# A nanobody against a Haloferacales PC4 domain protein

The target is the transcriptional coactivator p15 (PC4) C-terminal domain-containing protein from Haloferacales.

Target sequence: MEWTRNRSEEDLVEWTRADGYVTIRRRRRADGGWVVRLDRLYQAPEGSGYRRERVDDVESAERLVEAWKDEHGAAEEQSST

Starting nanobody, numbered sequentially along the chain: QLQLQESGPGLVKPSETLSLTCTVSGGPVIARDTYWGWIRQPPGKGLEWIGHIADNGTTIYNPSLENRVTISVDTSKNQFSLKLSSVTAADTAVYYCARIRIDDDAPAPSTYRGQGTLVTVSS

Backbone model:
Amino acid sequence: MEWTRNRSEEDLVEWTRADGYVTIRRRRRADGGWVVRLDRLYQAPEGSGYRRERVDDVESAERLVEAWKDEHGAAEEQSST
Amino acid sequence: QLQLQESGPGLVKPSETLSLTCTVSGGPVIARDTYWGWIRQPPGKGLEWIGHIADNGTTIYNPSLENRVTISVDTSKNQFSLKLSSVTAADTAVYYCARIRIDDDAPAPSTYRGQGTLVTVSS
């Protein structure tokens, strides 16, 4: 699983999956909450789509980012080989 | 209104470098939350992502091509470009440039693609 952190600002951090089809970002909102967002770009093998979650603090946002990296970053397990 | 236009030679010889430019009008090439990408479609095949460059200059490339690919930005001309070295017939494709913008409040990423330009690799 390879993710490139391509943005590290105080209120915005973003990662791109090595194949370029998926991005994950966390952004601090003006009200003190956080948004974590995943986007599938181009013709991703998993199909198009996005996820968006609001959480209350940066620690929760970081946990969600790591969970989504694990969920969306692994190569497809080969069940028949 | 945003326009992306690909330009460059339509014919490239094997072992040479394919070089394309995307001219951006209707918006700046340096913009927050924006990626500038290159994709291609070989004849009879699906789209293949080549790579993209983020607004902070970070480049991310398809691992299958990464040793041969360079993507860069020229802010003075409001352009971004692709160089693909050591081409073979397998690199024959329609090449598209694209803008991807991710607004946290929008339900999906904003994707805008140029109309494409055919590049043929042939002797």
């Amino acid at each position: 699983m390879e993710w490139t952190r391509n943005r590290s600002e105080e209120d915005l951090v973003e990662w791109t999956r090595a194949d370029g089809y998926v991005t994950i970002r966390r952004r601090r909102r003006a009200d003190g909450g956080w948004v974590v967002r995943l986007d599938r770009l181009y013709q991703a093998p998993e199909g198009s789509g996005y996820r968006r979650e609001r959480v209350d603090d940066v620690e929760s946002a970081e946990r969600l980012v790591e969970a989504w990296k694990d969920e969306h970053g692994a190569a497809e397990e080969q069940s028949s080989t | 209104q945003l326009q992306l236009q690909e330009s460059g030679p339509g014919l490239v010889k094997p072992s040479e470098t394919l070089s394309l430019t995307c001219t951006v009008s209707g918006g700046p090439v340096i913009a927050r939350d924006t990626y500038w990408g290159w994709i291609r479609q070989p004849p009879g095949k699906g789209l293949e992502w080549i790579g993209h460059i983020a607004d902070n200059g970070t480049t991310i490339y398809n691992p299958s091509l990464e040793n041969r690919v360079t993507i860069s930005v020229d802010t003075s001309k409001n352009q971004f470009s692709l160089k693909l070295s050591s081409v073979t017939a397998a690199d024959t494709a329609v090449y598209y440039c694209a803008r991807i913008r991710i607004d946290d409040d929008a339900p999906a990423p904003s994707t805008y693609r140029g109309q494409g330009t055919l590049v043929t690799v042939s002797s």

All structures and binding changes described here are computed predictions, not experimental observations.

## CDR1, CDR3 and the target's arginines

The first variant swaps R to D at position 32, D to G at 33, Y to S at 35 and I to Y at 60. The takeaway is that predicted binding deteriorates sharply against the reference, the best design so far, here the starting nanobody. In the reference, binder R32 pairs with target E9, D33 with target R25 and R27, and Y35 hydrogen-bonds to target E14, while I60 rests on target T16. The variant has no reliable pose, so lost charge pairing is only a plausible cause.

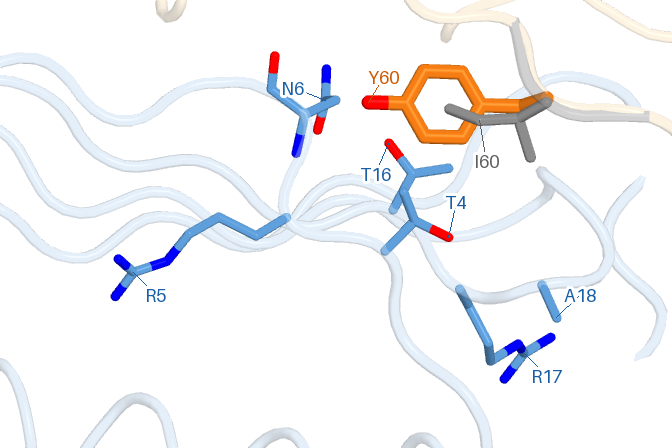
I to Y at position 60, overlaid on the earlier pose, with the old side chain gray, the new one orange and target residues including N6, T16 and A18 blue. Each close-up shows one of several predicted models, with close polar atoms joined by dashes; some don't hold up in repeat predictions, and the text doesn't count them.

Swapping I to A at position 102 is likely a setback. The isoleucine lies against target R25, R37 and D39, whose charged groups sit on carbon stems that a nonpolar side chain can cover. Alanine is probably too short for this, although the variant's placement is uncertain.

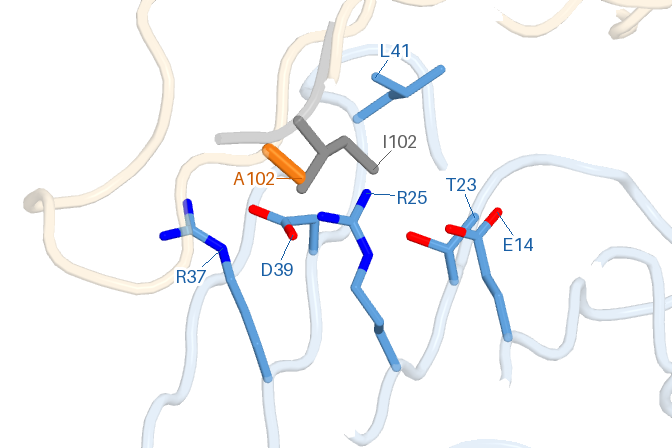
I to A at position 102, near target R25, R37 and D39.

If the binder is given D to S at position 33, I to L at 100, I to N at 102 and P to I at 109, it will likely bind far worse. These swaps remove the charge facing target R25 and R27 and alter the CDR3 side chains covering target D39, L41 and Y42. No dependable pose emerges to apportion the damage.

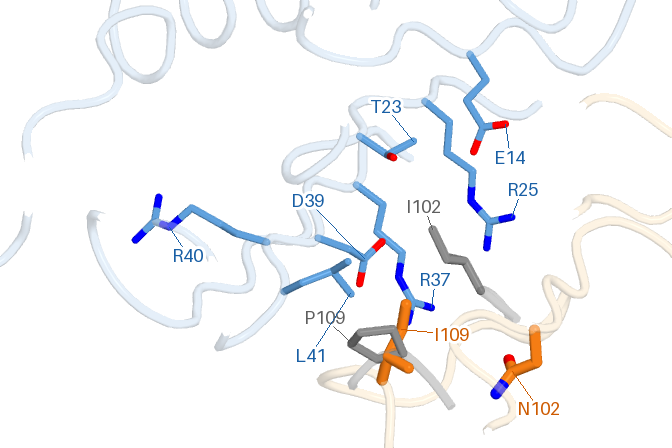
I to N at position 102 and P to I at 109, near target R25, D39 and L41.

Versus the reference, the variant with R to A at position 101 is probably about as good a binder. Neither side chain keeps a lasting contact with the target. Hydrogen bonding to target R25 shifts from the binder's I102 backbone to Y35, with little apparent effect. The starting design remains the reference.

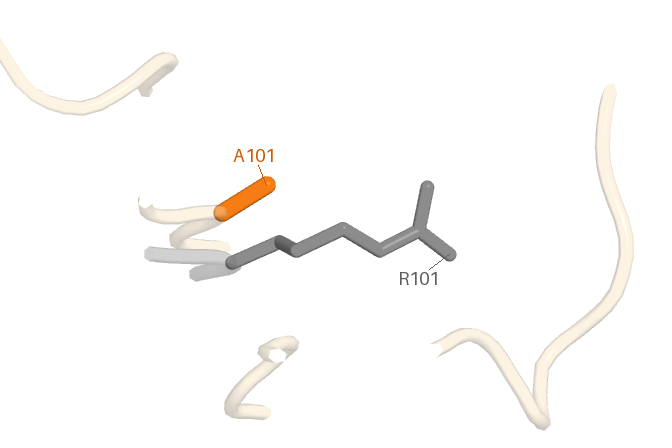
R to A at position 101, with no target residue close enough to draw.

## The CDR2 edge and the CDR3 loop

Here is the takeaway for A to I at position 54, I to V at 60, D to Q at 104 and P to Q at 107: predicted binding improves. Where alanine only grazes target N6, I54 lies against target R7, and V60 reaches target N6 as well as T16. Position 104 gives up its salt bridges to target R25 and R27, and the backbone hydrogen bond at 107 moves from target Y50 to R37. Fuller CDR2 packing and a resettled CDR3 may outweigh the lost charge. All four swaps enter the reference.

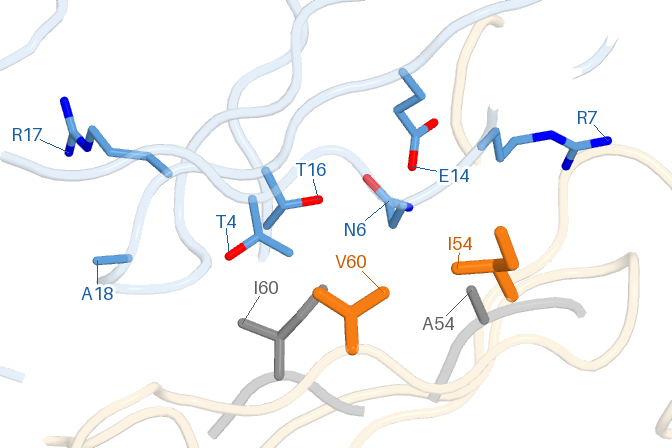
I to V at position 60 and A to I at 54, near target N6, R7 and T16.

The combination of D to E at position 33, D to N at 103 and A to L at 108 is likely a major setback. Binder D33 pairs with target R25, and D103 with target R25, R27 and R37, but neither replacement holds a steady contact. L108 trades alanine's contact with target G49 for a brush against R37. Glutamate keeps the charge at 33 yet loses the bridge, suggesting that geometry matters too.

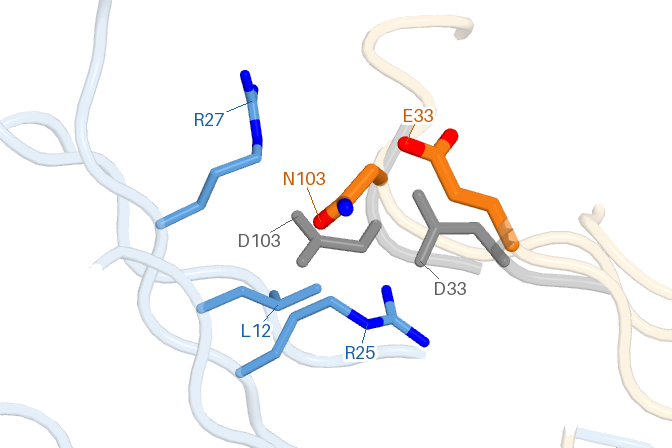
D to N at position 103 and D to E at 33, near target R25 and R27, with the old binder overlaid on the new pose.

Given I to A at position 54, N to S at 56, and I to L at both 100 and 102, the nanobody will likely bind much more weakly. The CDR2 swaps shorten side chains that meet target R7 and E9. The leucines preserve nonpolar character beside target L41 but branch differently. Either change could spoil the fit, and the variant cannot be placed reliably.

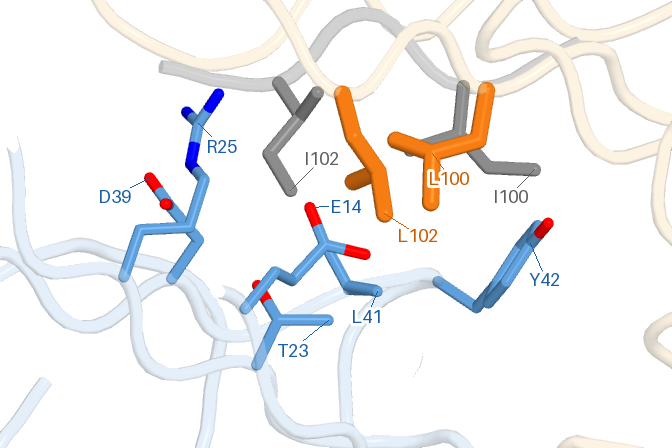
I to L at positions 102 and 100, near target T23, D39, L41 and Y42.

## Around target E14, R7 and Y50

Against the reference, the variant with Y to V at position 35, D to K at 55, I to T at 100 and A to G at 106 is probably much the weaker binder. Its pose is unresolved, but lysine puts a positive charge where D55 pairs with target R7, which may cause repulsion. Valine cannot reproduce tyrosine's hydrogen bonds to target E14 and R25, and threonine offers target L41 and Y42 less nonpolar surface.

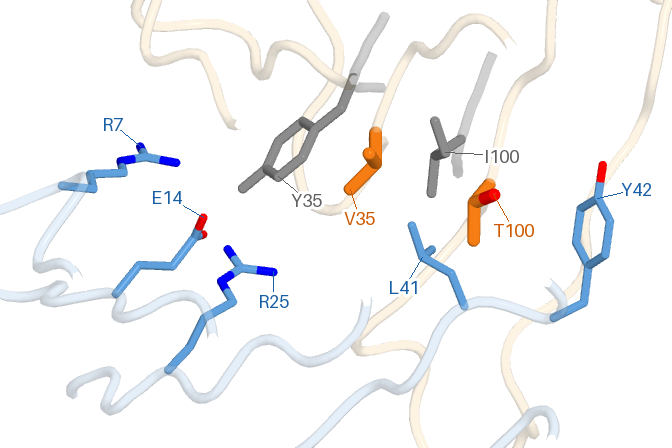
Y to V at position 35 and I to T at 100, near target E14, R25, L41 and Y42.

For Y to I at position 35, W to N at 36 and A to P at 108, the prediction is that binding improves. I35 gives up the tyrosine's hydrogen bonds and only skims the target, while position 36 has no stable contact before or after. Position 108 shifts from target G49 to Y50, which binder P109 now meets too. Proline rings sit well on aromatic faces, which may explain the gain, though no swap is isolated. The trio carries forward, with binder D103 no longer bridging to target R25 and R27.

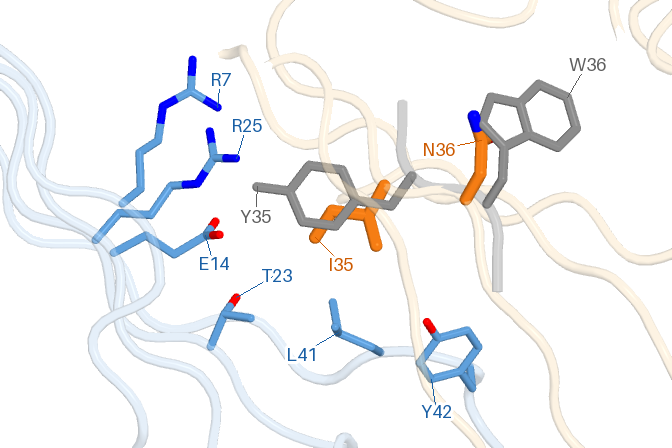
Y to I at position 35 and W to N at 36, with target E14, T23, L41 and Y42.

Swapping D to E at position 55, D to Y at 105 and P to I at 109 is likely a large step backward. Binder D105 forms salt bridges with target R29 and R52 that neutral tyrosine cannot keep. The other swaps lengthen the partner of target R7 and remove a ring from target Y50. Without a trustworthy pose, their shares remain unknown.

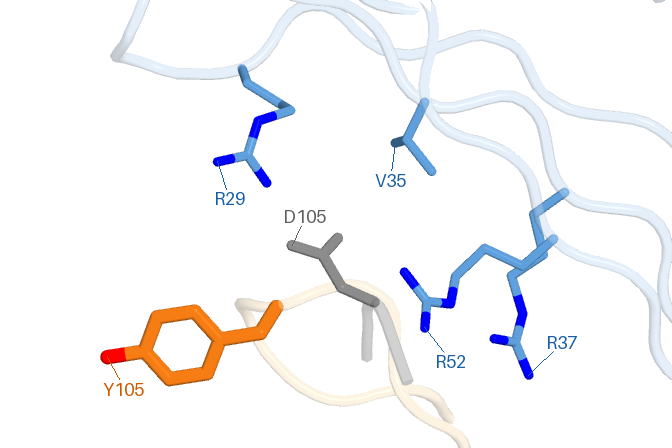
D to Y at position 105, near target R29, R37 and R52.

If the binder takes D to I at position 33, I to L at 54 and P to Y at 109, it will likely bind far less well. Isoleucine cannot replace aspartate's salt bridges to target R25 and R27. Leucine reshapes the contact with target R7, and tyrosine may crowd target Y50, but no clear pose is available to support this.

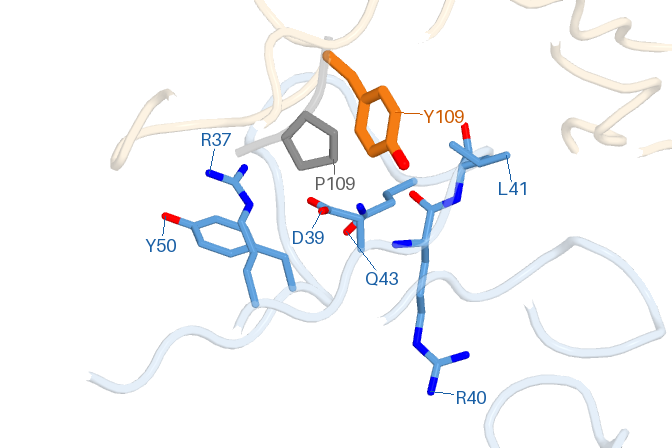
P to Y at position 109, near target D39, L41 and Y50.

## CDR3 along target R37, Y50 and R52

Versus the reference, the variant with D to N at position 103 alone is probably the stronger binder. The aspartate by now has no steady partner, whereas N103 makes a backbone hydrogen bond with target R37. Backbone bonds also appear between binder Q104 and target R52 and between binder Q107 and target Y50, while P109 moves to target D39. Removing an idle charge seems to help the loop settle. The earlier variant containing this swap had other changes and began from a salt-bridged D103. N103 joins the reference.

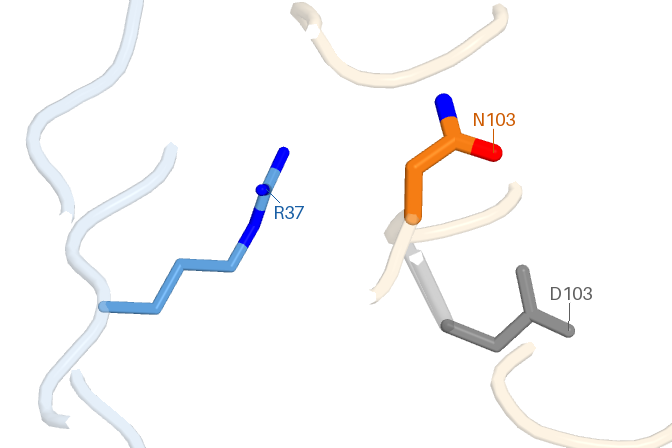
D to N at position 103, beside target R37.

The takeaway for I to W at position 54, T to M at 58, I to H at 102 and D to Q at 105 is that computed binding deteriorates steeply. The CDR2 swaps add bulk where the reference already touches target R7 and N6. Histidine puts a polar ring where isoleucine covers target R25, R37 and D39. Poor fit is a reasonable guess, since the variant finds no convincing pose.

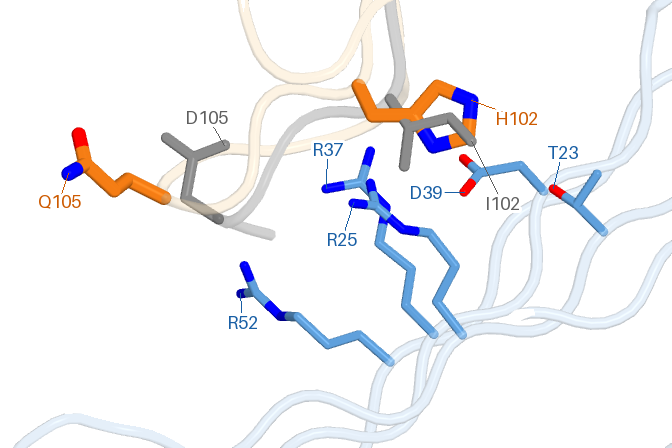
I to H at position 102 and D to Q at 105, near target R25, R37, D39 and R52.

Swapping A to W at position 106 is likely a severe setback. Tryptophan retains the backbone hydrogen bond to target Y50 and adds contact with target R52, but binder Q104 loses its backbone bond to that arginine. The large ring may disturb the loop more than its extra surface repays.

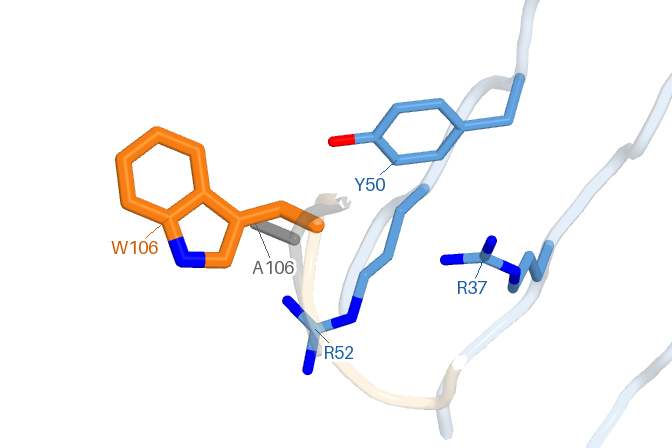
A to W at position 106, near target R37, Y50 and R52.

## Position 54 and the CDR3 glutamines

If the binder is given I to R at position 54, it will likely bind far worse. Arginine finds a salt bridge with target E14 and hydrogen bonds with target T16 and T23. However, packing against target R7 disappears, binder N56 loses target R7 and E9, and binder V60 leaves target T16. The new polar contacts apparently fail to pay for a disrupted CDR2.

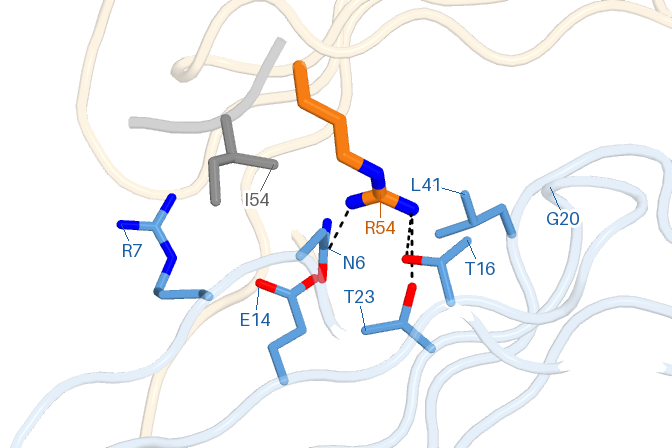
I to R at position 54, near target R7, E14, T16 and T23.

Compared with the reference, the variant with I to A at position 54, Q to D at 104, Q to P at 107 and T to Y at 111 is probably a far weaker binder. D104 gains a salt bridge to target R27, and Y111 settles against target Y42 and Q43. Yet A54 scarcely reaches target R7, and the backbone bonds from binder positions 105 to 107 to target R37 and Y50 vanish. Those losses seem to dominate.

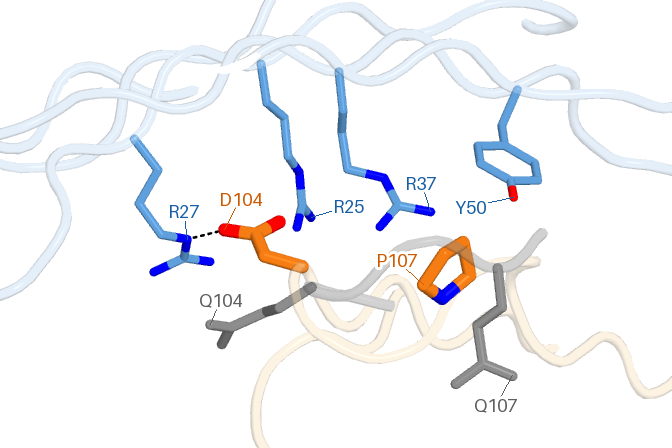
Q to D at position 104 and Q to P at 107, near target R27, R37 and Y50.

With D to N at position 33, G to D at 37, N to D at 103 and P to E at 108, the upshot is that predicted binding falls greatly. The swaps neutralize the partner of target R25 and R27 and place acids beside target Y42, R37 and Y50. No firm pose results, but negative charge elsewhere appears to be a poor substitute for a well-placed salt bridge.

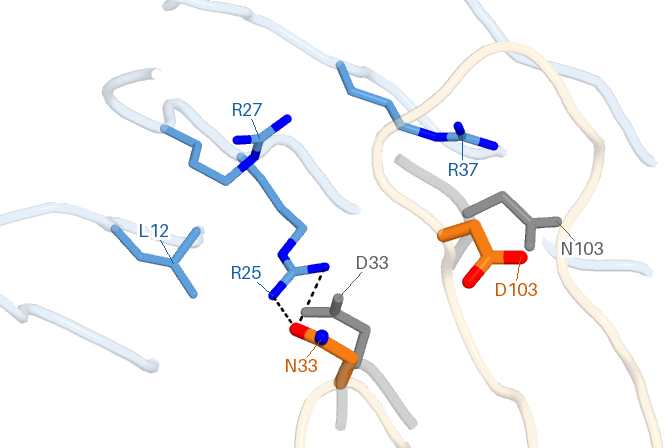
D to N at position 33 and N to D at 103, near target R25, R27 and R37.

On its own, Q to P at position 107 is likely a large setback. The backbone bond to target R37 survives, but the one to target Y50 goes, as does the hydrogen bond from binder N56 to target E9. Proline bonds to target Y50 in the starting design, so its rigidity may specifically conflict with the loop's present shape.

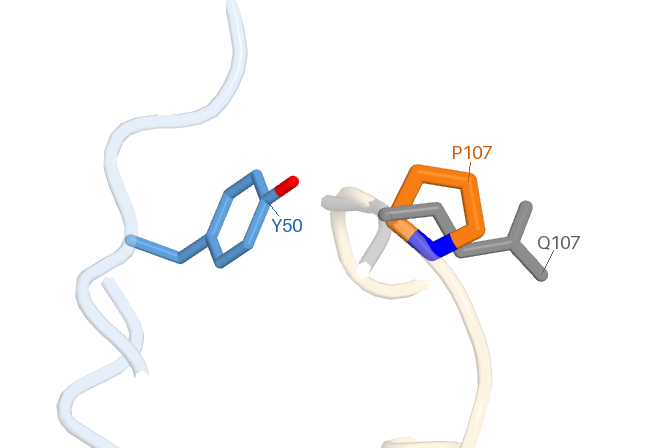
Q to P at position 107, beside target Y50.

## The patch at target L41 and Y42

Versus the reference, the variant with I to M at position 35, T to L at 58, I to R at 100 and P to L at 109 is probably much weaker at binding. Binder I100 nestles against target L41 and Y42, where arginine would bring a charge into largely nonpolar surroundings. The side chains meeting target N6 and D39 change too, and the uncertain pose leaves the cause open.

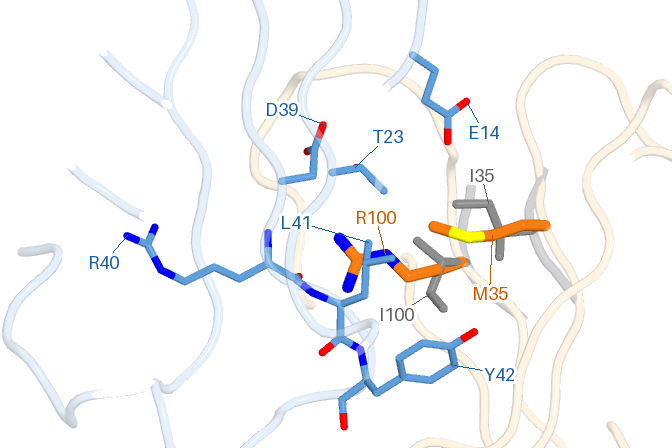
I to R at position 100 and I to M at 35, overlaid on the earlier pose near target E14, L41 and Y42.

## What the target wants

The best design overall carries I35, N36, I54, V60, N103, Q104, Q107 and P108. It has a confidently modelled interface and is predicted to bind far better than the starting nanobody.

Final sequence: QLQLQESGPGLVKPSETLSLTCTVSGGPVIARDTINGWIRQPPGKGLEWIGHIIDNGTTVYNPSLENRVTISVDTSKNQFSLKLSSVTAADTAVYYCARIRINQDAQPPSTYRGQGTLVTVSS

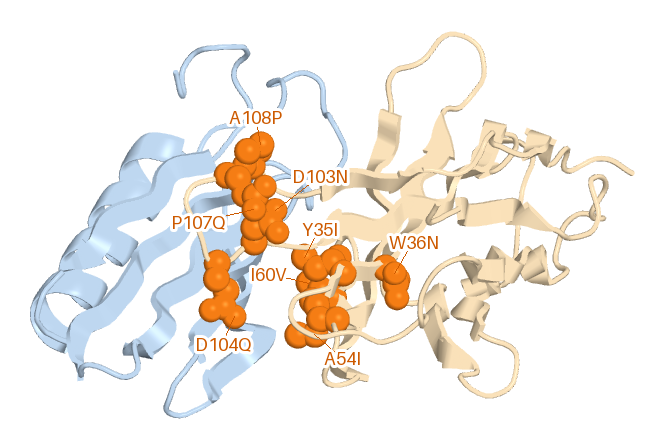
The whole final complex, with the target pale blue, the binder pale orange and side chains that differ from the start as orange spheres.

The predictions favor acids at particular sites on this arginine-rich surface: binder D33 against target R25 and R27, and binder D55 against target R7. Every variant replacing either fares much worse, though always alongside other swaps.

They also favor branched nonpolar side chains, with isoleucine at 54 against target R7, at 100 against target L41 and Y42, and at 102 across target R25, R37 and D39. Single swaps support this at 54 and 102. Binder I39, W49 and H52 also gather around target Y42 but are untested.

Along CDR3, the predictions favor backbone hydrogen bonds to target R37, Y50 and R52, with neutral asparagine at 103, small alanine at 106 and glutamine at 107. Binder Q104 and P108 fit this arrangement, though each arrives in a group of swaps.

The predictions argue against trimming position 102, tryptophan at 106, proline at 107 and arginine at 54, and less directly against positive charge at 55 or 100. A new contact is expected to help little if neighboring residues lose theirs to make room for it.